Q: The target is acyl carrier protein from Bacillota: MNFEEKIISIIKNNTEGKNKDVTISTDIRKDLGIDSFDSLMVITALEDEFSIYIPDTDFEGINTVSDIIRLLLEKYPDLGEKSYD

The starting nanobody, numbered sequentially, is: DVQLVESGGGSVQAGGSLRLSCAASGRTFSIRIMAWFRQAPGKEREFVVAISLKRRLKSYADSVKGRFTISVDNAKDTVYLQMNSLKPEDTAVYYCAAPLLPGGSPKEGPYWGLGTQVTVSS

Structure prediction before any mutation:
């Protein structure tokens, strides 16, 4: 799968979004009801999957899936050029 | 398997302090996050605090922020919950948890301890 599909998969697996249509425009807090614990779960999953570091302060301004993708590609552009399982 | 054992619960007066411990044993290398939840009689279990073990990144429920502090020992197999300025509303059974590994990988957990009672009197 591509990078966007992988991000969506991680978010669905670490929230109650499995029963919802999750897209790049989905608001992770309002549409998925992610609380501070869910946010920690998602951040930890992203760091583990991509072997990267995400400062907590960077996550404070993030509302949508596309915001997450933009943040990660800004810091780690090579992630967008890989295929994922 | 992972086993989680809570300790340190008890009764205190409002304004008092308690320190809870959660000791993890078994296949603990797969644990990424340890968390505390609580459940008062007749209420749903609610999130209190969590810590990522690798980065020590912490997340607190708004109701406990500034009063509760989570920490972990150097061996990363015991977490502590320091509870200060306790209120009667904090009365609950406190559970330690190790949530499922995210990202669609083979899952371990969630693992839950049996809980420890905290009672705060007026």
């Amino acid at each position: 799968m591509n990078f966007e599909e992988k991000i969506i998969s991680i978010i669905k697996n670490n929230t109650e979004g499995k029963n919802k249509d999750v897209t790049i425009s989905t608001d992770i807090r309002k549409d998925l009801g992610i609380d501070s614990f869910d946010s920690l779960m998602v951040i930890t999953a992203l760091e583990d999957e991509f072997s990267i570091y995400i400062p907590d302060t960077d996550f404070e301004g993030i509302n949508t899936v596309s915001d997450i993708i933009r943040l990660l590609l800004e810091k780690y552009p090579d992630l967008g050029e890989k295929s994922y399982d | 398997d992972v086993q989680l054992v809570e300790s340190g619960g008890g009764s205190v007066q409002a304004g008092g302090s308690l320190r809870l411990s959660c000791a993890a044993s078994g296949r603990t290398f797969s644990i990424r996050i340890m968390a505390w939840f609580r459940q008062a009689p007749g209420k749903e279990r609610e999130f209190v605090v969590a810590i990522s073990l690798k980065r020590r990144l912490k997340s607190y429920a708004d109701s406990v922020k500034g009063r509760f502090t989570i920490s972990v020992d150097n061996a990363k197999d015991t977490v502590y919950l320091q509870m200060n300025s306790l209120k009667p509303e904090d009365t609950a059974v406190y559970y330690c948890a190790a949530p499922l590994l995210p990202g669609g990988s083979p899952k371990e957990g969630p693992y839950w301890g049996l809980g420890t009672q905290v009672t705060v009197s007026s």

A: All structures and outcomes here are computed rather than measured, with each effect judged by comparing predicted interfaces.

Q: What comes of tyrosine in place of Pro106, a CDR3 residue with no steady target contact?

A: It is predicted to be harmless, and the starting design remains the reference, meaning the best so far. Tyrosine only grazes the target's Met41, probably too little to matter.

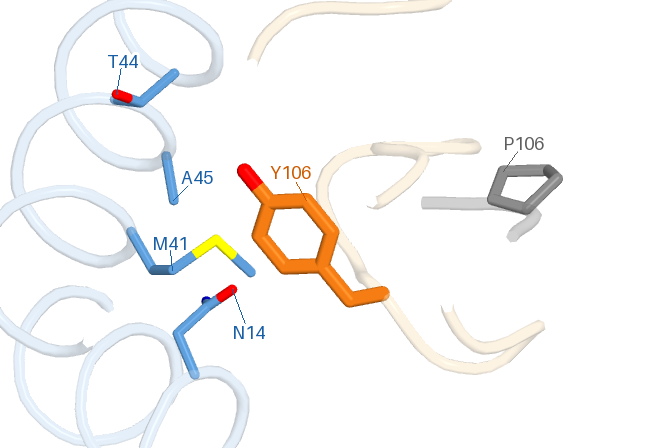
Tyrosine in place of Pro106 near target Met41 and Thr44, with the old binder overlaid on the new pose (old side chain gray, new orange, target blue). Only one of the repeated predictions is pictured each time, with dashes for its possible hydrogen bonds; the description keeps to bonds found in a majority of the models.

Q: How about glycine in place of Arg56 in CDR2, with alanine in place of Pro99 in CDR3? Arg56 has no lasting contact, while Pro99 rests on the target's Met41.

A: The pair ranks about level and is not kept. Neither new residue holds a contact, but binder Ala35 gains packing on target Phe37, and binder Lys54 forms a salt bridge with target Asp48, perhaps compensating.

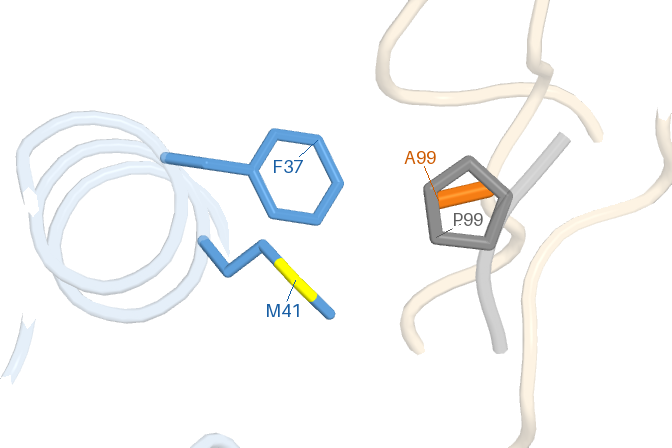
Alanine in place of Pro99, with target Phe37 and Met41.

Q: In CDR2, Arg55 lies against the target's Glu47 and Tyr53, forms a salt bridge with Glu47 and hydrogen-bonds to the Ile54 backbone. What does tyrosine in its place do?

A: The modelled interface deteriorates sharply, so arginine stays. No reliable pose emerges; this design may depend on arginine's polar bonds to hold its position.

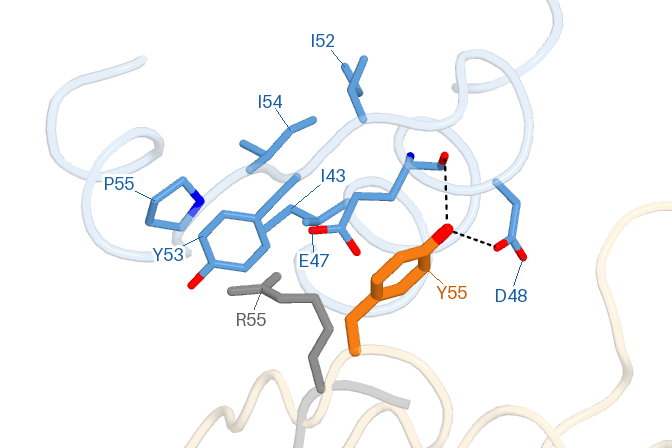
Tyrosine in place of Arg55, with target Glu47, Tyr53 and Ile54.

Q: And valine in place of Ser52, a CDR2 residue that brushes the target's Leu40 and Thr44?

A: That is predicted to be harmful and is dropped. The pose becomes uncertain, but a branched side chain lacking a hydroxyl may fit poorly beside Thr44.

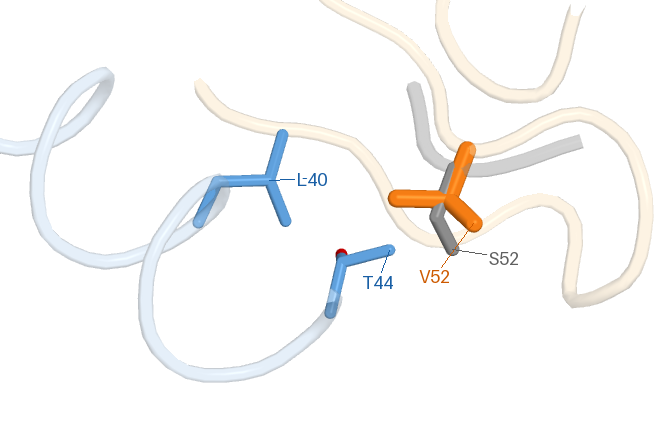
Valine in place of Ser52, with target Leu40 and Thr44.

Q: Gly104 in CDR3 just reaches the target's Asn13. What about serine in its place?

A: The ranking is essentially unchanged, and glycine stays. Serine finds no steady partner, suggesting that the faint contact contributes little.

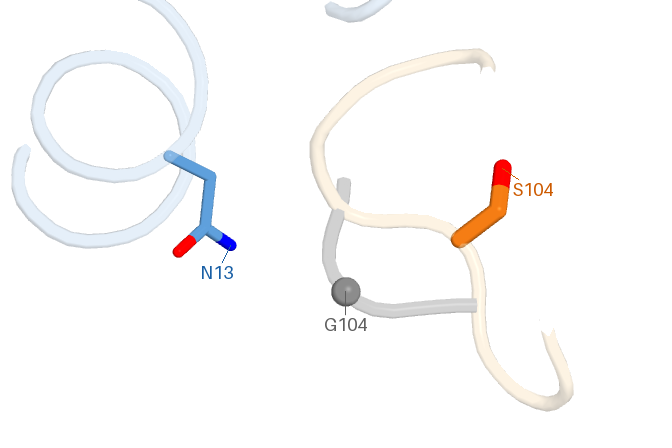
Serine in place of Gly104, with target Asn13.

Q: Suppose isoleucine goes in place of Arg55, the partner of target Glu47, and tryptophan in place of Leu100, which skims target Met41 from CDR3?

A: Together they rank lower and are discarded. With no dependable pose, the lost salt bridge and tryptophan's bulk are both possible causes.

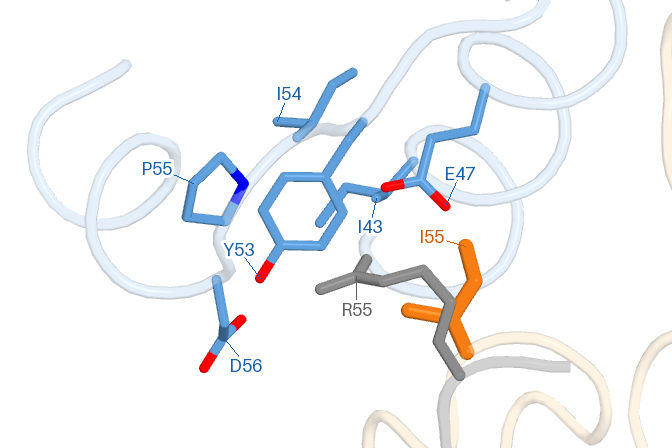
Isoleucine in place of Arg55, overlaid on the earlier design's pose, with target Glu47 and Tyr53.

Q: What follows from valine in place of Pro102, which sits against the target's Asn14 in CDR3?

A: The modelled interface improves, making this the new reference. Valine packs against the target's Asn13, and its backbone hydrogen-bonds to Asn14. Unlike proline, it has a backbone NH and allows more flexibility, which may help the loop settle.

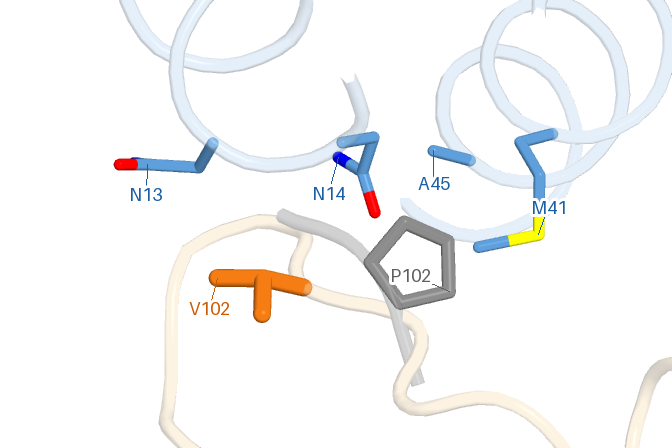
Valine in place of Pro102, with target Asn13 and Asn14.

Q: Take valine in place of Ile33 in CDR1, with serine in place of Gly103 in CDR3. Ile33 contacts the target's Leu40, Met41 and Thr44, and Gly103's backbone hydrogen-bonds to target Lys6.

A: The pair is predicted to boost binding greatly, and both are carried forward. Val33 keeps the same partners, while Ser103 lies against target Ala45 and Glu49 and hydrogen-bonds to Asp48. The binder's Ala50, Leu57 and Leu101 gain packing on target Leu40, Ile43 and Asp48, respectively. The nanobody seems to sit more snugly along the helix, though neither substitution can be credited alone.

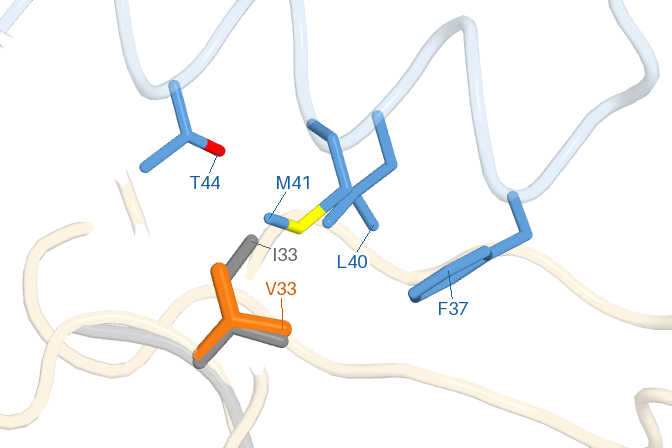
Valine in place of Ile33, with target Leu40, Met41 and Thr44.

Q: In this reference, Arg55 still engages the target's Glu47, Tyr53 and Ile54 backbone. How does tyrosine in its place fare here?

A: It ranks higher and joins the reference. The ring packs against Glu47 and Tyr53 without arginine's polar bonds, while binder Ser52 now contacts target Leu40 and Thr44, hydrogen-bonding to the latter. The same substitution was very unfavorable earlier, so the intervening changes may anchor the binder well enough to trade a salt bridge for packing.

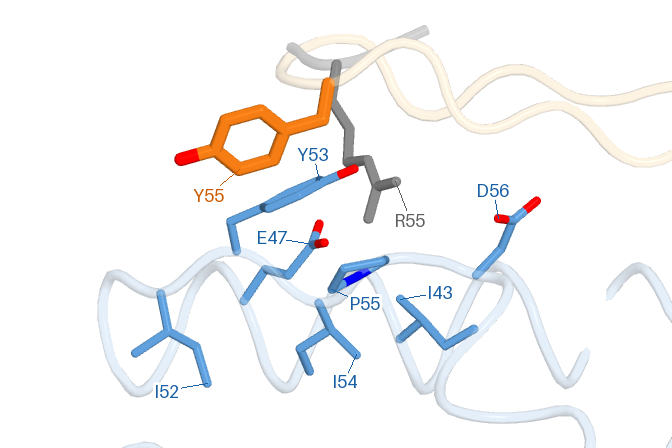
Tyrosine in place of Arg55, with target Glu47 and Tyr53.

Q: Arg32 in CDR1 forms a salt bridge with the target's Asp48. What about serine in its place?

A: This is computed to be strongly unfavorable, so arginine remains. Serine hydrogen-bonds to Asp48, but probably cannot replace the charge pairing. Binder Tyr55 gains a bond to the target's Glu47 backbone yet leaves Tyr53, and binder Ser52 loses its Leu40 packing and Thr44 bond.

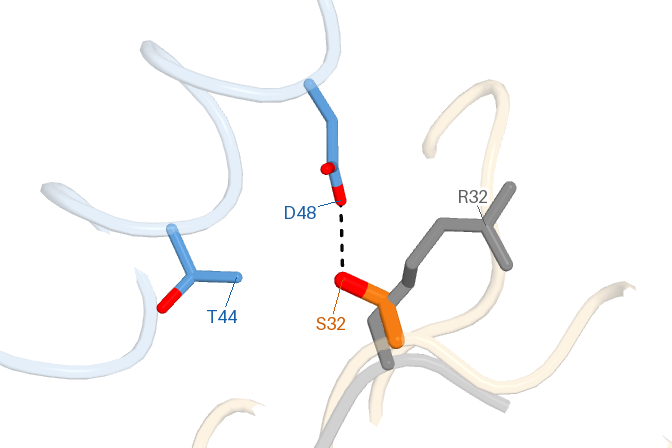
Serine in place of Arg32, with target Thr44 and Asp48.

Q: What happens with glycine in place of Ser59? This CDR2 serine contacts target Ser36 and Leu40, hydrogen-bonding to Ser36's side chain and backbone.

A: It is predicted to be harmless, and the reference stands. Glycine hardly reaches either residue, but the backbone of binder Tyr60 picks up a bond to Ser36, possibly offsetting the loss.

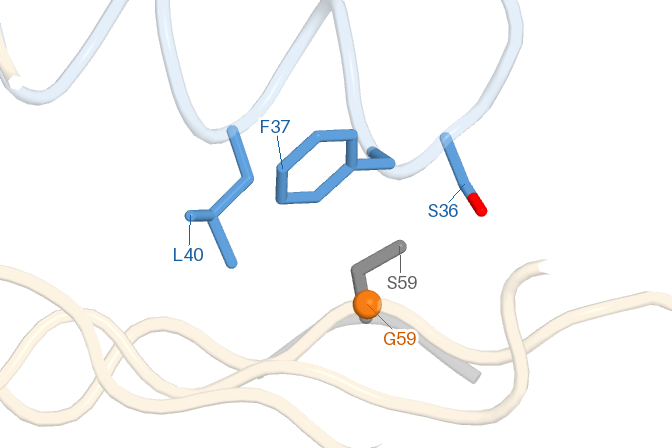
Glycine in place of Ser59, with target Ser36 and Leu40.

Q: Gly104's backbone now hydrogen-bonds to the target's Glu49. How does glutamine do in its place?

A: It is predicted to diminish binding and is set aside. Glutamine merely brushes target Asp48. Binder Ser103 loses its packing on Ala45 and Glu49, and binder Lys107 its salt bridge with Asp48. Serine was tolerated before the Glu49 bond appeared, so the loop's present shape may need glycine's small size or flexibility.

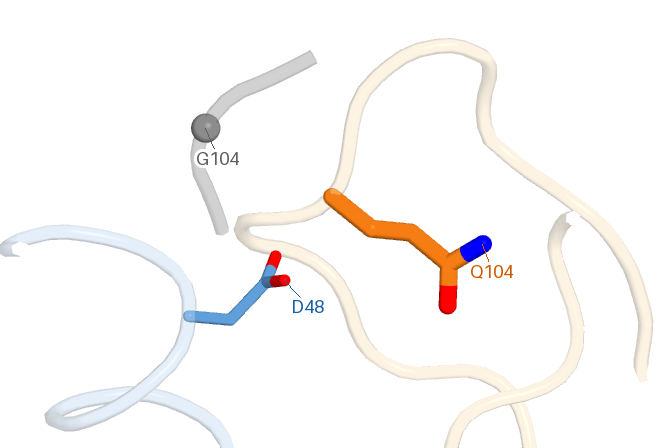
Glutamine in place of Gly104, with target Asp48 and the old binder overlaid on the new pose.

Q: Consider methionine in place of Ala50 and asparagine in place of Leu57, both in CDR2. Ala50 contacts target Phe37 and Leu40; Leu57 contacts target Leu40, Ile43 and Asp56.

A: The pair ranks far lower, and neither is kept. Met50 adds target Met41, but Asn57 retains only Asp56. Binder Ser105 gains a bond to target Asp48, while binder Val33 and Ser52 leave Leu40, and Ser103 leaves Ala45. Crowding by methionine or asparagine's polarity could each disrupt the hydrophobic patch.

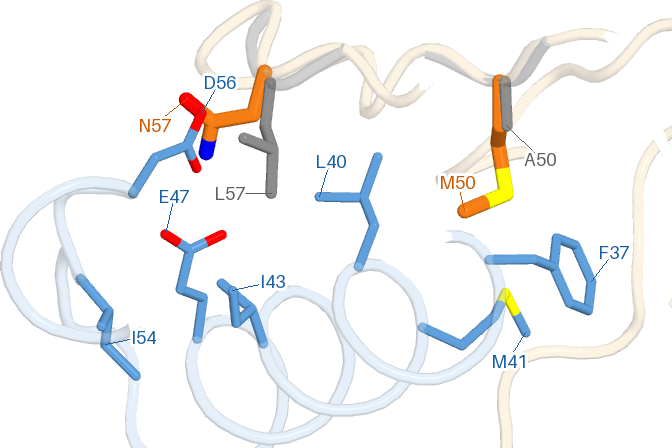
Asparagine in place of Leu57 and methionine in place of Ala50, with target Phe37, Leu40, Ile43 and Asp56.

Q: What about histidine in place of Ser59, the partner of target Ser36 and Leu40, plus isoleucine in place of Val102, which engages target Asn13 and Asn14?

A: The modelled interface deteriorates badly, so both are dropped. No trustworthy pose remains. Both side chains are larger, and either might crowd its site.

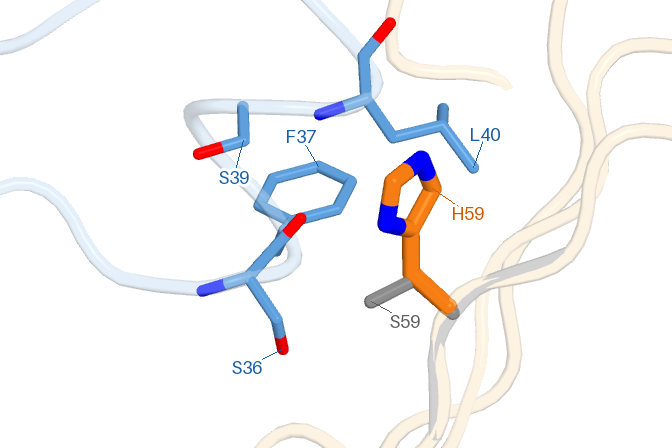
Histidine in place of Ser59, overlaid on the earlier design's pose, with target Ser36 and Leu40.

Q: Leu101 in CDR3 lies across the target's Met41, Thr44, Ala45 and Asp48. And with arginine in its place?

A: That is predicted to be very harmful, and leucine stays. The pose is unresolved, but a long, charged side chain probably suits this largely nonpolar spot poorly, even with Asp48 nearby.

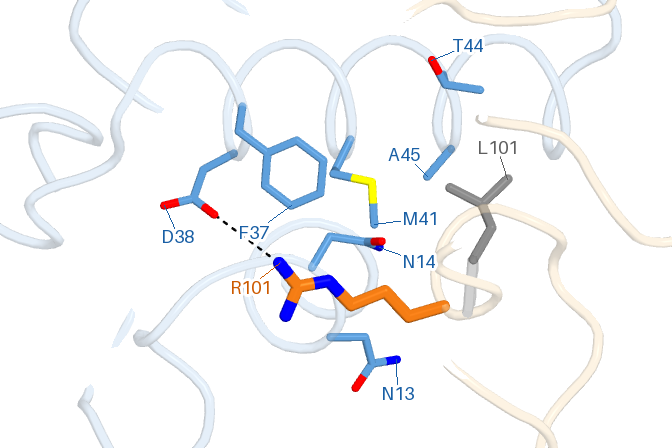
Arginine in place of Leu101, with target Met41, Thr44 and Ala45.

Q: Pro99 now rests on the target's Phe37 and Met41. How does arginine fare in its place?

A: It ranks far lower and is not adopted. There is no convincing pose to inspect. Since alanine was tolerated in an earlier pair, bulk and charge against hydrophobic residues are likelier causes than the loss of proline.

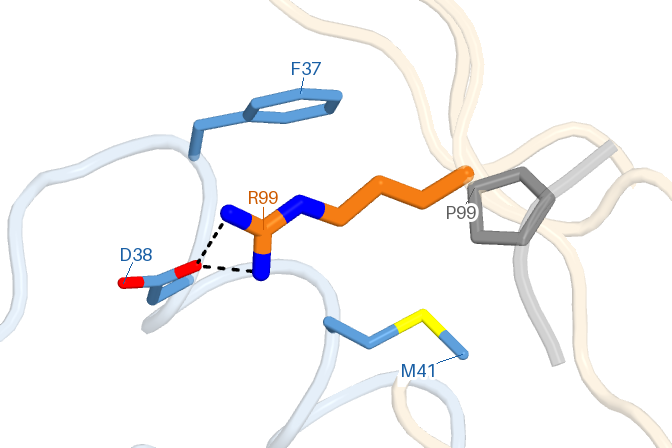
Arginine in place of Pro99, with target Phe37 and Met41.

Q: What results from lysine in place of Ser52, which contacts target Leu40 and Thr44 and hydrogen-bonds to Thr44?

A: It is predicted to diminish binding severely, so serine remains. Lysine keeps Leu40 and forms a salt bridge with target Glu47, but gives up Thr44. Binder Leu57 loses Leu40 and Ile43, and binder Ser59 its packing on Ser36. As with valine, the site seems to lack room for more than serine.

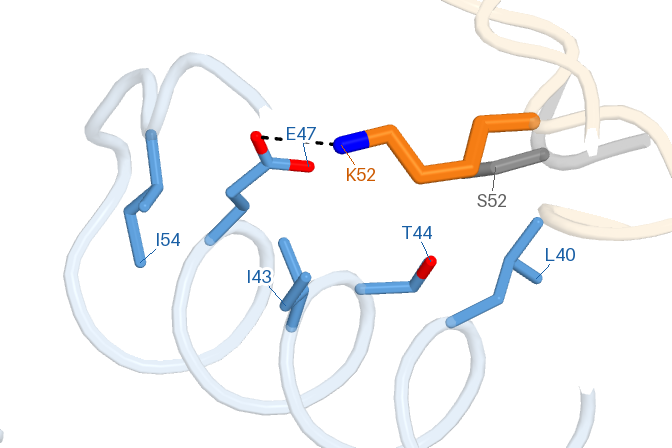
Lysine in place of Ser52, with target Leu40, Thr44 and Glu47.

Q: Which design ranks highest overall?

A: The one with valine in place of Ile33, tyrosine in place of Arg55, valine in place of Pro102 and serine in place of Gly103. It ranks far above the start, with a confidently predicted interface.

Its sequence is: DVQLVESGGGSVQAGGSLRLSCAASGRTFSIRVMAWFRQAPGKEREFVVAISLKYRLKSYADSVKGRFTISVDNAKDTVYLQMNSLKPEDTAVYYCAAPLLVSGSPKEGPYWGLGTQVTVSS

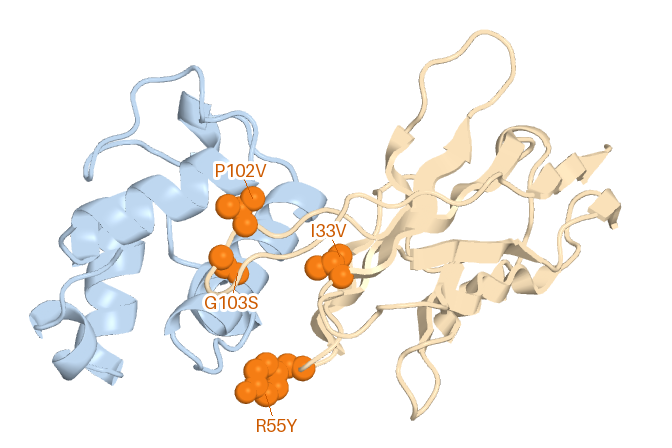
The final complex, with the target pale blue, the binder pale orange and side chains that differ from the start as orange spheres.

Q: What does this target want from a binder?

A: The predictions favor close, mostly nonpolar packing over the target's Phe37, Leu40, Met41, Ile43, Thr44 and Ala45. The binder supplies it through Val33, Ala50, Leu57, Pro99 and Leu101, while its framework Phe37 and Phe47 meet the target's Phe37.

Around that patch, they favor positive charge at binder position 32 for target Asp48, a small hydroxyl-bearing residue at 52 for Thr44, and serine or glycine at 59 beside Ser36. In CDR3, Val102 suits target Asn13 and Asn14, while Ser103, Gly104 and Lys107 engage Asp48 and Glu49. Tyrosine at 55 is favored against target Glu47 and Tyr53 only with the other three substitutions present.

They disfavor removing Arg32's charge, enlarging Ser52, putting a long side chain at 104, or placing arginine at 99 or 101. Even on this acidic target, added positive charge is computed to be unfavorable where it intrudes on the packed core.